The binder covers a patch of bacterial glutaredoxin made of loops and neighboring helices. It includes a tryptophan and proline ridge, an exposed phenylalanine, basic residues on one side and an acidic helix on the other. The binder is a helical miniprotein of 93 residues.

Target sequence: MTEQTIKNQIEEDIKANKILLFMKGNKMAPQCGFSAQVVQILNNVGIEYETRDVLQDEELRQGIKEYTNWPTIPQLYVNQEFVGGCDIITEMFQSGELQKLISS

Starting binder sequence: SHERVRARLAAHVGEPNADELAYGLVREILALGGSVAVLKELVRVVAAVAGFPRRQVSFYERWVERRPPIPESDAEAERRLLARIDALIARFQ

Predicted starting complex, target first:
């Protein structure tokens, strides 16, 4: 798959899903602690969200890092906007800002 | 001045879990005492090796600035960090 094709797929996924998490593993079996922490936070907020497992698709793994200009996984998108990775999401959850963003 | 931290992290760039090592190392830095200036330098060393963009670096720099001070000399903080790096590397083999 070309770099332009993976970029288009990422854009389509972000447009189609109000809340989208690029992660290692899936909701039921996160494959790294940072992805697990974000899953735990989102489950605590109690909202519906979609995930994409970058370990199943190396083109996606590299493509999302380039698309966002962010070198780490996980990456959370809300309303087509990149919100942050694990540490930013954790701080936003602790402050209540994440809950506000998701409800808006 | 932080070449030992840089060298240890740089040896693992490109490995499948390099991003987890970089995150773990930043979390260790955020738990150190010492001066704000030294902690920011350590964040920047990790950021340069791991390719963190400016927004990510600024987030951690603000964290260091805002947190309550932790009593520890810069020398003690660096020694603790180096010991923790080796443990982190072993975890992500």
């Amino acid at each position: 798959m070309t770099e332009q094709t993976i970029k288009n797929q990422i854009e389509e996924d972000i447009k189609a899903n109000k809340i989208l998490l690029f992660m290692k593993g899936n909701k039921m079996a996160p494959q790294c602690g940072f992805s697990a922490q974000v899953v735990q936070i989102l489950n605590n907020v109690g909202i519906e969200y979609e995930t994409r497992d970058v370990l199943q698709d190396e083109e996606l793994r590299q493509g999302i890092k380039e698309y966002t200009n962010w070198p780490t996984i996980p990456q959370l998108y809300v309303n087509q906007e990149f919100v942050g990775g694990c540490d930013i999401i954790t701080e936003m959850f602790q402050s209540g800002e994440l809950q506000k963003l998701i409800s808006s | 001045s932080h070449e030992r931290v840089r060298a240890r992290l740089a040896a693992h760039v490109g490995e499948p879990n390099a991003d987890e090592l970089a995150y773990g190392l930043v979390r260790e830095i955020l738990a150190l005492g010492g001066s704000v200036a030294v902690l920011k330098e350590l964040v920047r060393v990790v950021a340069a090796v791991a390719g963190f963009p400016r927004r990510q670096v600024s987030f951690y720099e603000r964290w260091v600035e805002r947190r309550p001070p932790i009593p520890e000399s810069d020398a003690e903080a660096e020694r603790r960090l180096l010991a923790r790096i080796d443990a982190l590397i072993a975890r992500f083999q």

All structures here are modeled, and every verdict on binding is a prediction drawn from them, not a measurement.

In the starting model, binder helix 2 lies across target K24, F34 and T72, a binder loop rests on target W70 and P71, and helix 4 meets target D87, I88 and E91. Each mutant is built from and compared with the parent, the best design up to that point.

## Mutant 1: position 63

The swap is W to R at position 63, in binder helix 4, where the tryptophan only grazes target D87. The mutant ranks worse, and the parent stays. No reliable bound arrangement emerges, and so slight an original contact does not explain the drop.

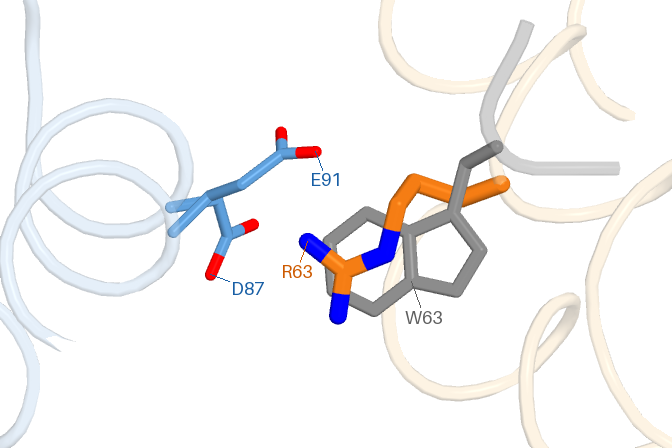
W to R at position 63 near target D87 and E91, with the old side chain gray, the new one orange and target residues blue. These views use one predicted model apiece and draw its polar contacts as dashes; the description keeps to bonds found in a majority of the models.

## Mutant 2: positions 23 and 66

This mutant pairs Y to R at position 23 with R to N at position 66. Y23, in helix 2, lies against target F34 and T72 and hydrogen bonds to T72, while R66, in helix 4, forms a salt bridge with target E91.

The pair is predicted to destabilize the complex greatly and is dropped. The binder cannot be placed with confidence. A positive charge may suit the surface around target F34 poorly, and asparagine cannot form a salt bridge, but the two effects are not separated.

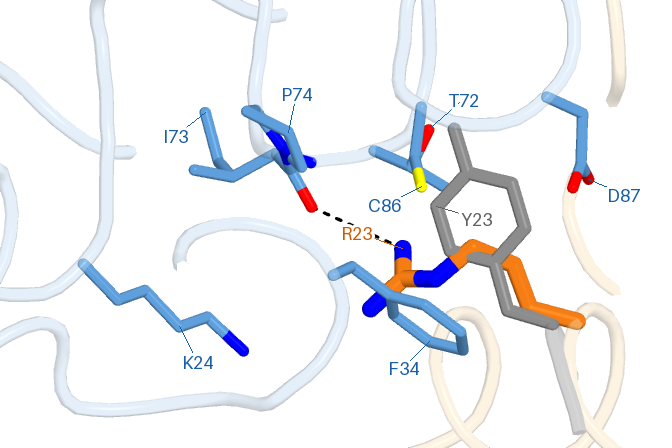
Y to R at position 23, among target residues including F34, T72, I73 and D87.

## Mutant 3: positions 17 and 53

Two loop residues change: N to W at position 17 and P to Q at position 53. N17 brushes target K24, whereas P53 sits against target W70 and P71. In silico the mutant underperforms by a wide margin and is set aside. Its contacts are uncertain. Losing the proline's packing is a plausible cause, although this pair alone cannot assign blame.

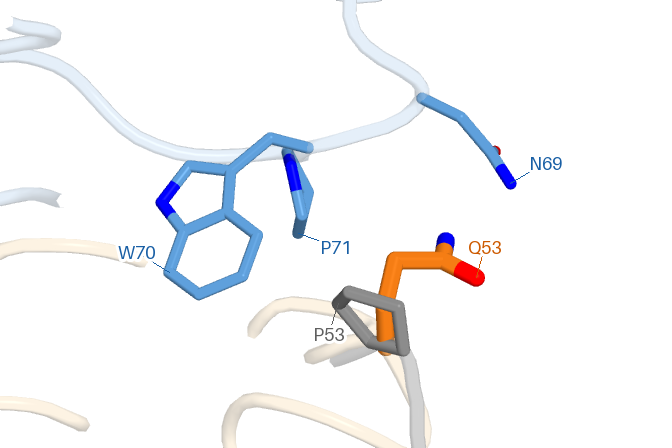
P to Q at position 53, beside target N69, W70 and P71.

## Mutant 4: positions 20 and 55

The swaps are E to G at position 20 and R to M at position 55. E20, in helix 2, leans on target C32 and F34, and R55, in helix 4, hydrogen bonds to the backbone of target V83.

This mutant ranks far worse, leaving the parent in place, and yields no dependable complex. Glycine removes packing surface and tends to loosen helices, while methionine cannot donate arginine's side-chain hydrogen bond. Either could contribute.

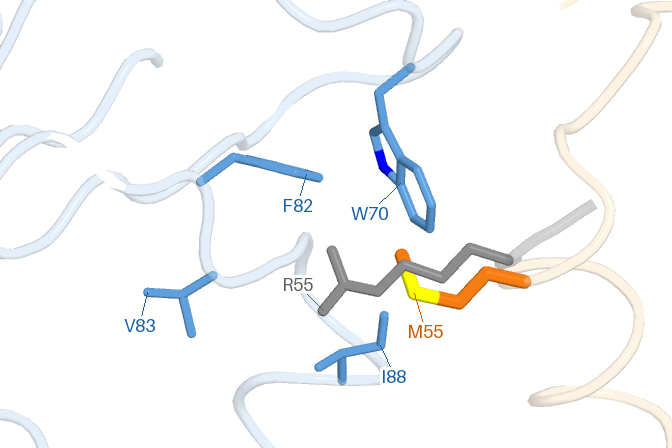
R to M at position 55, with target W70, F82, V83 and I88.

## Mutant 5: positions 19, 27 and 53

Here D to T at position 19 accompanies R to V at position 27 and P to L at position 53. In helix 2, D19 pairs with target K24, rests on T72 and hydrogen bonds to the I73 backbone. Binder R27 lies on target F34, hydrogen bonds to Q37 and pairs with D87. Binder P53 covers target W70 and P71.

A large destabilization is predicted, so none is kept. The bound position is unresolved. Removing two charges that complement the target probably hurts, though no swap is isolated.

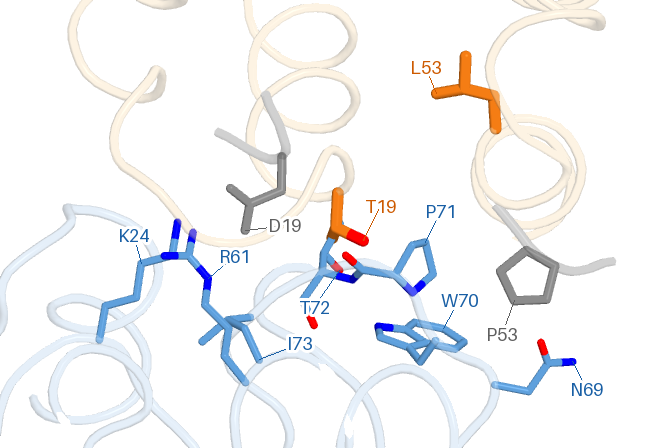
D to T at position 19 and P to L at position 53, overlaid on the parent's pose near target K24, W70, P71 and T72.

## Mutant 6: position 92

The single swap, F to L at position 92, lies in helix 5, where the phenylalanine has no lasting contact with the target. The mutant outperforms the parent in silico and replaces it. L92 makes no lasting contact either, so the interface does not explain the gain.

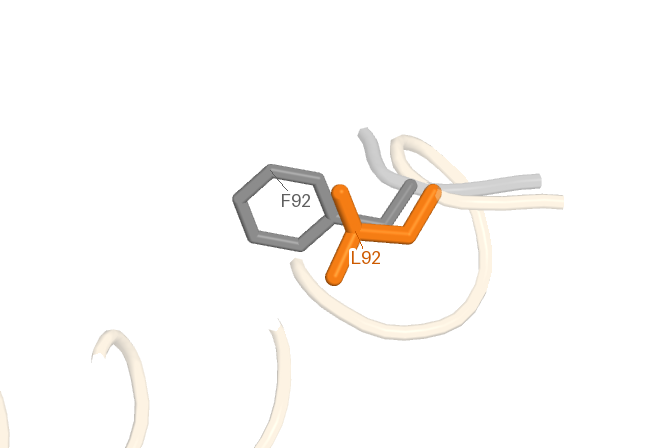
F to L at position 92, with no target residue close enough to draw.

## Mutant 7: positions 16, 27 and 59

This mutant combines P to E at position 16, R to Y at position 27 and F to M at position 59. The backbone of loop residue P16 hydrogen bonds to target R61, and R27 engages target F34, Q37 and D87. F59, in helix 4, nestles against target D87, I88 and E91.

The combination ranks far worse and is discarded. It has no trustworthy placement. Tyrosine cannot preserve the salt bridge to target D87, and methionine lacks a flat packing face, but each swap's share is unknown.

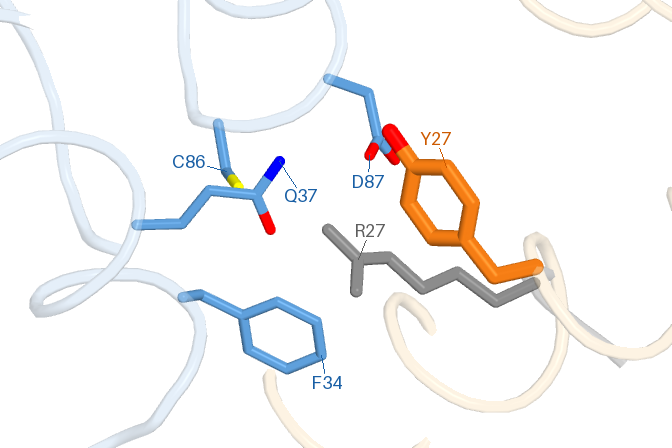
R to Y at position 27, overlaid on the parent's pose with target F34, Q37, C86 and D87.

## Mutant 8: position 53

P to Q at position 53 now appears alone, replacing the loop proline that meets target W70 and P71. The swap is predicted to destabilize the complex severely, and the parent stands.

No credible bound model results. This swap could be enough to account for mutant 3. Proline probably both shapes the loop and offers a compact nonpolar ring to the target's ridge, roles that flexible, polar glutamine fills poorly.

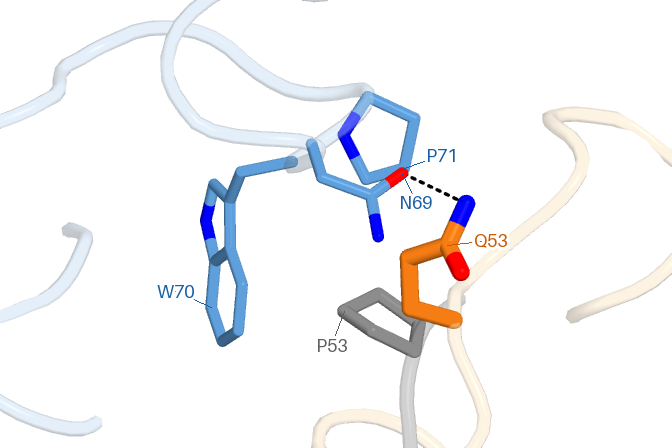
P to Q at position 53, facing target N69, W70 and P71.

## Mutant 9: position 52

Next door, F to W at position 52 enlarges a loop residue that rests on target P71. The mutant underperforms heavily in silico and is not retained. Its contacts cannot be read reliably, but the larger ring may not fit between the loop and the target.

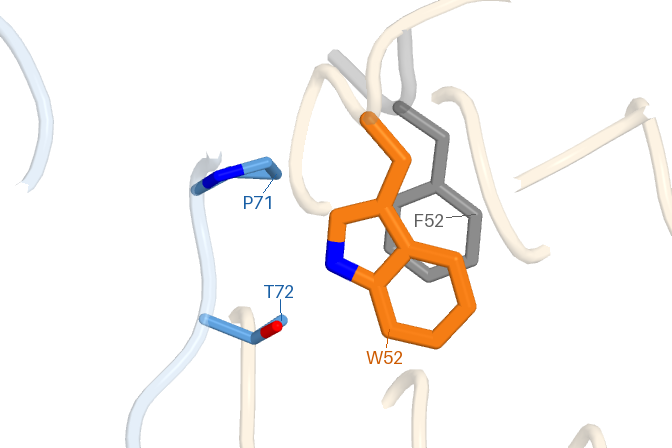
F to W at position 52, overlaid on the parent's pose beside target P71 and T72.

## Mutant 10: positions 23 and 59

The swaps are Y to Q at position 23 and F to L at position 59. In this parent, Y23 contacts target F34 and T72 and hydrogen bonds to T72 and the C86 backbone. Binder F59 covers target D87, I88 and E91.

The mutant ranks better and becomes the parent. Both new residues keep the same packing partners, although Q23 lacks the tyrosine's hydrogen bonds. Binder R55 now reaches target I88, and binder W63 settles on target D87 and hydrogen bonds to E91. These adjustments may help, but this comparison credits neither swap individually.

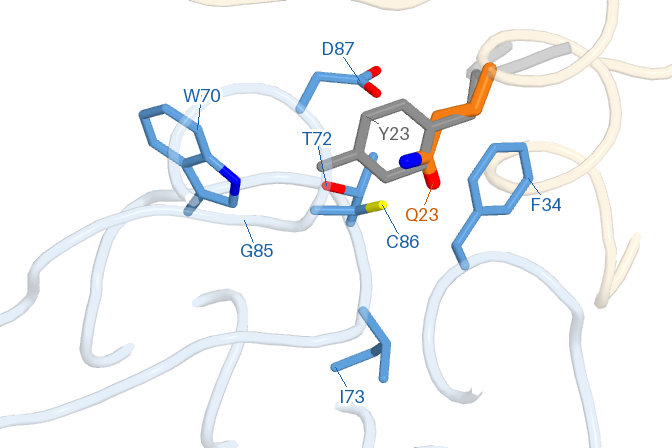
Y to Q at position 23, with target residues including F34, T72, I73 and C86.

## Mutant 11: position 59

L to F at position 59 restores the starting residue where leucine touches target D87, I88 and E91. The swap is predicted to stabilize the complex greatly and is carried forward.

F59 has the same partners, and the added contacts of binder R55 and W63 disappear. Binder D19 gains a salt bridge to target R61, Q23 a hydrogen bond to the target I73 backbone, and F52 contact with target T72. The broad ring may seat the whole binder better. This design differs from mutant 6 only at position 23, so glutamine outranks tyrosine there.

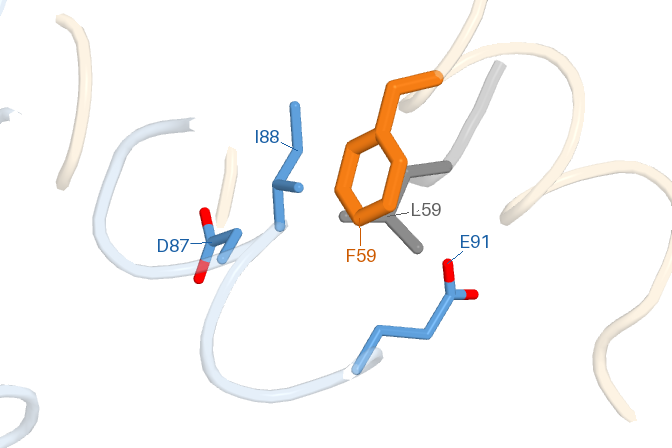
L to F at position 59, against target D87, I88 and E91.

## Mutant 12: position 56

In helix 4, Q to I at position 56 replaces a residue that lies along target W70 and hydrogen bonds to T72. The result ranks far worse, so Q56 stays. The model finds no convincing complex. Isoleucine cannot make the side-chain hydrogen bond, and its branched shape may fit poorly beside target W70.

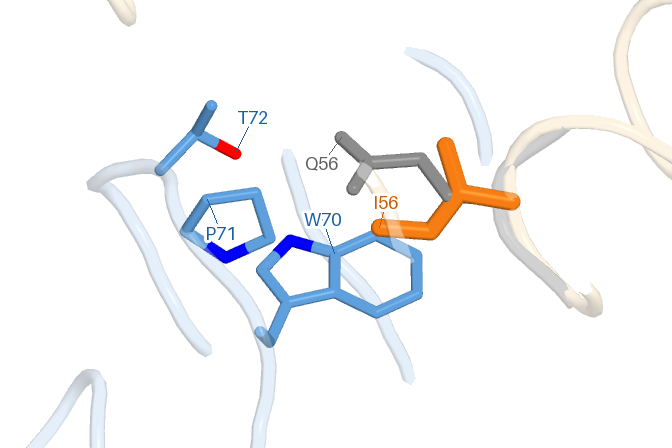
Q to I at position 56, near target W70, P71 and T72.

## Mutant 13: positions 17, 50 and 63

This mutant carries N to W at position 17, A to F at position 50 in helix 3, and W to R at position 63. The old residues only skim target K24, P71 and D87, respectively.

Together the swaps outperform the parent in silico, and all are kept. R63 forms a salt bridge with target E91, F50 still only skims target P71, and W17 has no persistent contact. The new charge pair is a plausible contributor. However, R63 alone ranks worse in mutant 1, so any benefit seems to depend on the surrounding sequence.

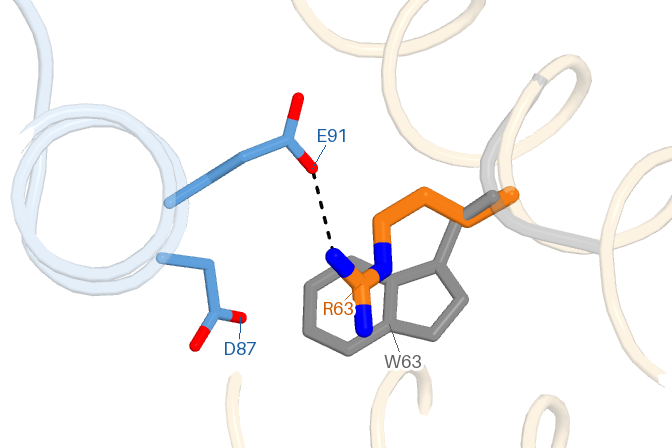
W to R at position 63, alongside target D87 and E91.

## Mutant 14: position 66

R to K at position 66 alters a helix 4 residue that pairs with target E91. The ranking is essentially unchanged, and the parent is retained. K66 holds no steady contact, suggesting that this salt bridge is dispensable here, perhaps because binder R63 also pairs with target E91.

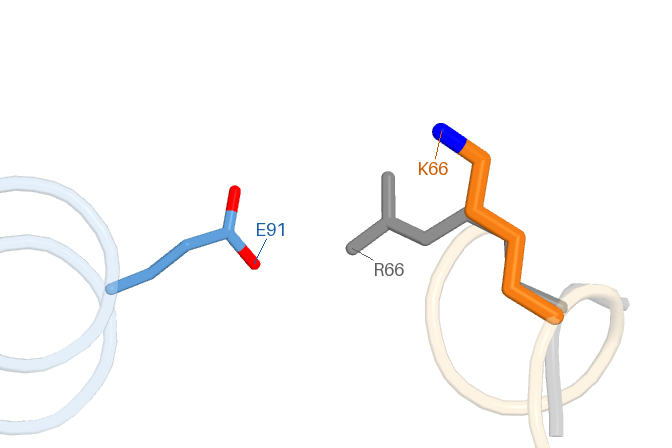
R to K at position 66, near target E91.

## Mutant 15: position 16

P to L at position 16 changes the loop residue whose backbone hydrogen bonds to target R61. The mutant performs about as well as the parent in silico and is not adopted. L16 preserves the bond and adds packing against target R61. A bond made through the backbone probably depends little on which of these side chains is present.

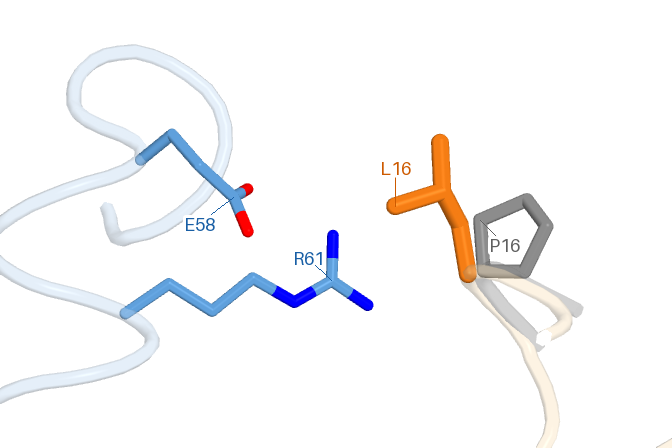
P to L at position 16, with target E58 and R61.

## Mutant 16: positions 52, 55 and 59

The swaps are F to L at position 52, R to I at position 55 and F to M at position 59. F52 rests on target P71 and T72. R55 lies against target W70 and bonds to the V83 backbone, while F59 spans target D87, I88 and E91.

The set is predicted to destabilize the complex strongly, and the parent remains. L52 and I55 scarcely reach the former packing partners, the bond to target V83 is gone, and M59 retains only target I88. Binder R63 gains a salt bridge to target D87, which apparently cannot offset the combined losses.

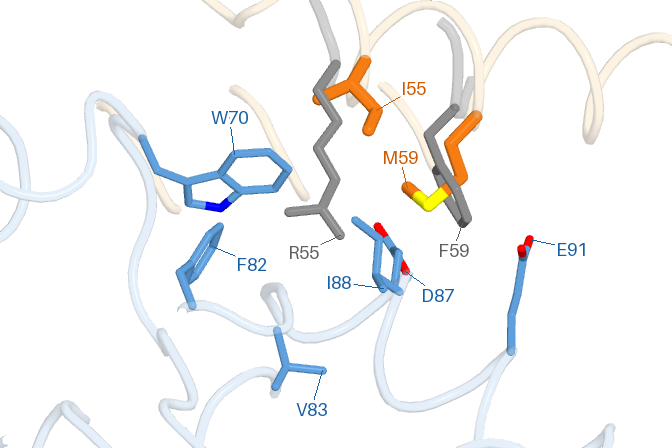
F to M at position 59 and R to I at position 55, with target W70, F82, V83, D87, I88 and E91.

## The resulting design

Mutant 13 is the best design overall, ranking far better than the start with a confidently predicted interface. It differs from the start in carrying W17, Q23, F50, R63 and L92.

Final binder sequence: SHERVRARLAAHVGEPWADELAQGLVREILALGGSVAVLKELVRVVAAVFGFPRRQVSFYERRVERRPPIPESDAEAERRLLARIDALIARLQ

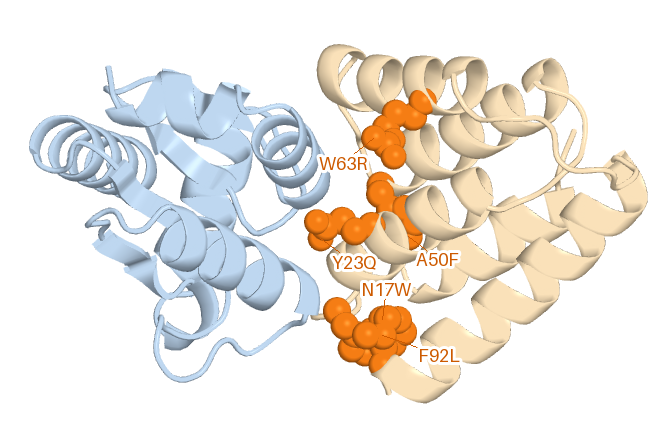
The whole final complex, with the target pale blue, the binder pale orange and side chains that differ from the start as orange spheres.

On binder helix 2, the predictions favor complementary polar residues. D19 pairs with target K24 and R61, E20 pairs with target K24 while lying on F34, and R27 reaches target D87. Between them, glutamine is preferred to tyrosine at position 23.

Single swaps give the clearest support to binder F52, P53 and Q56 around target W70 to T72, and to F59 on the acidic helix. These supply a modest aromatic ring, a rigid turn, a hydrogen-bonding amide and a broad packing face. Binder R55 and Y60 add hydrogen bonds to target V83 and D87, although R55 changes only in combinations and Y60 is never varied. Arginines at 63 and 66 complement target E91, and positions 16 and 66 each tolerate a swap.

The predictions disfavor tryptophan at 52, glutamine at 53, isoleucine at 56 and leucine at 59, along with combinations that strip the charged side chains from positions 19, 20, 27 or 55.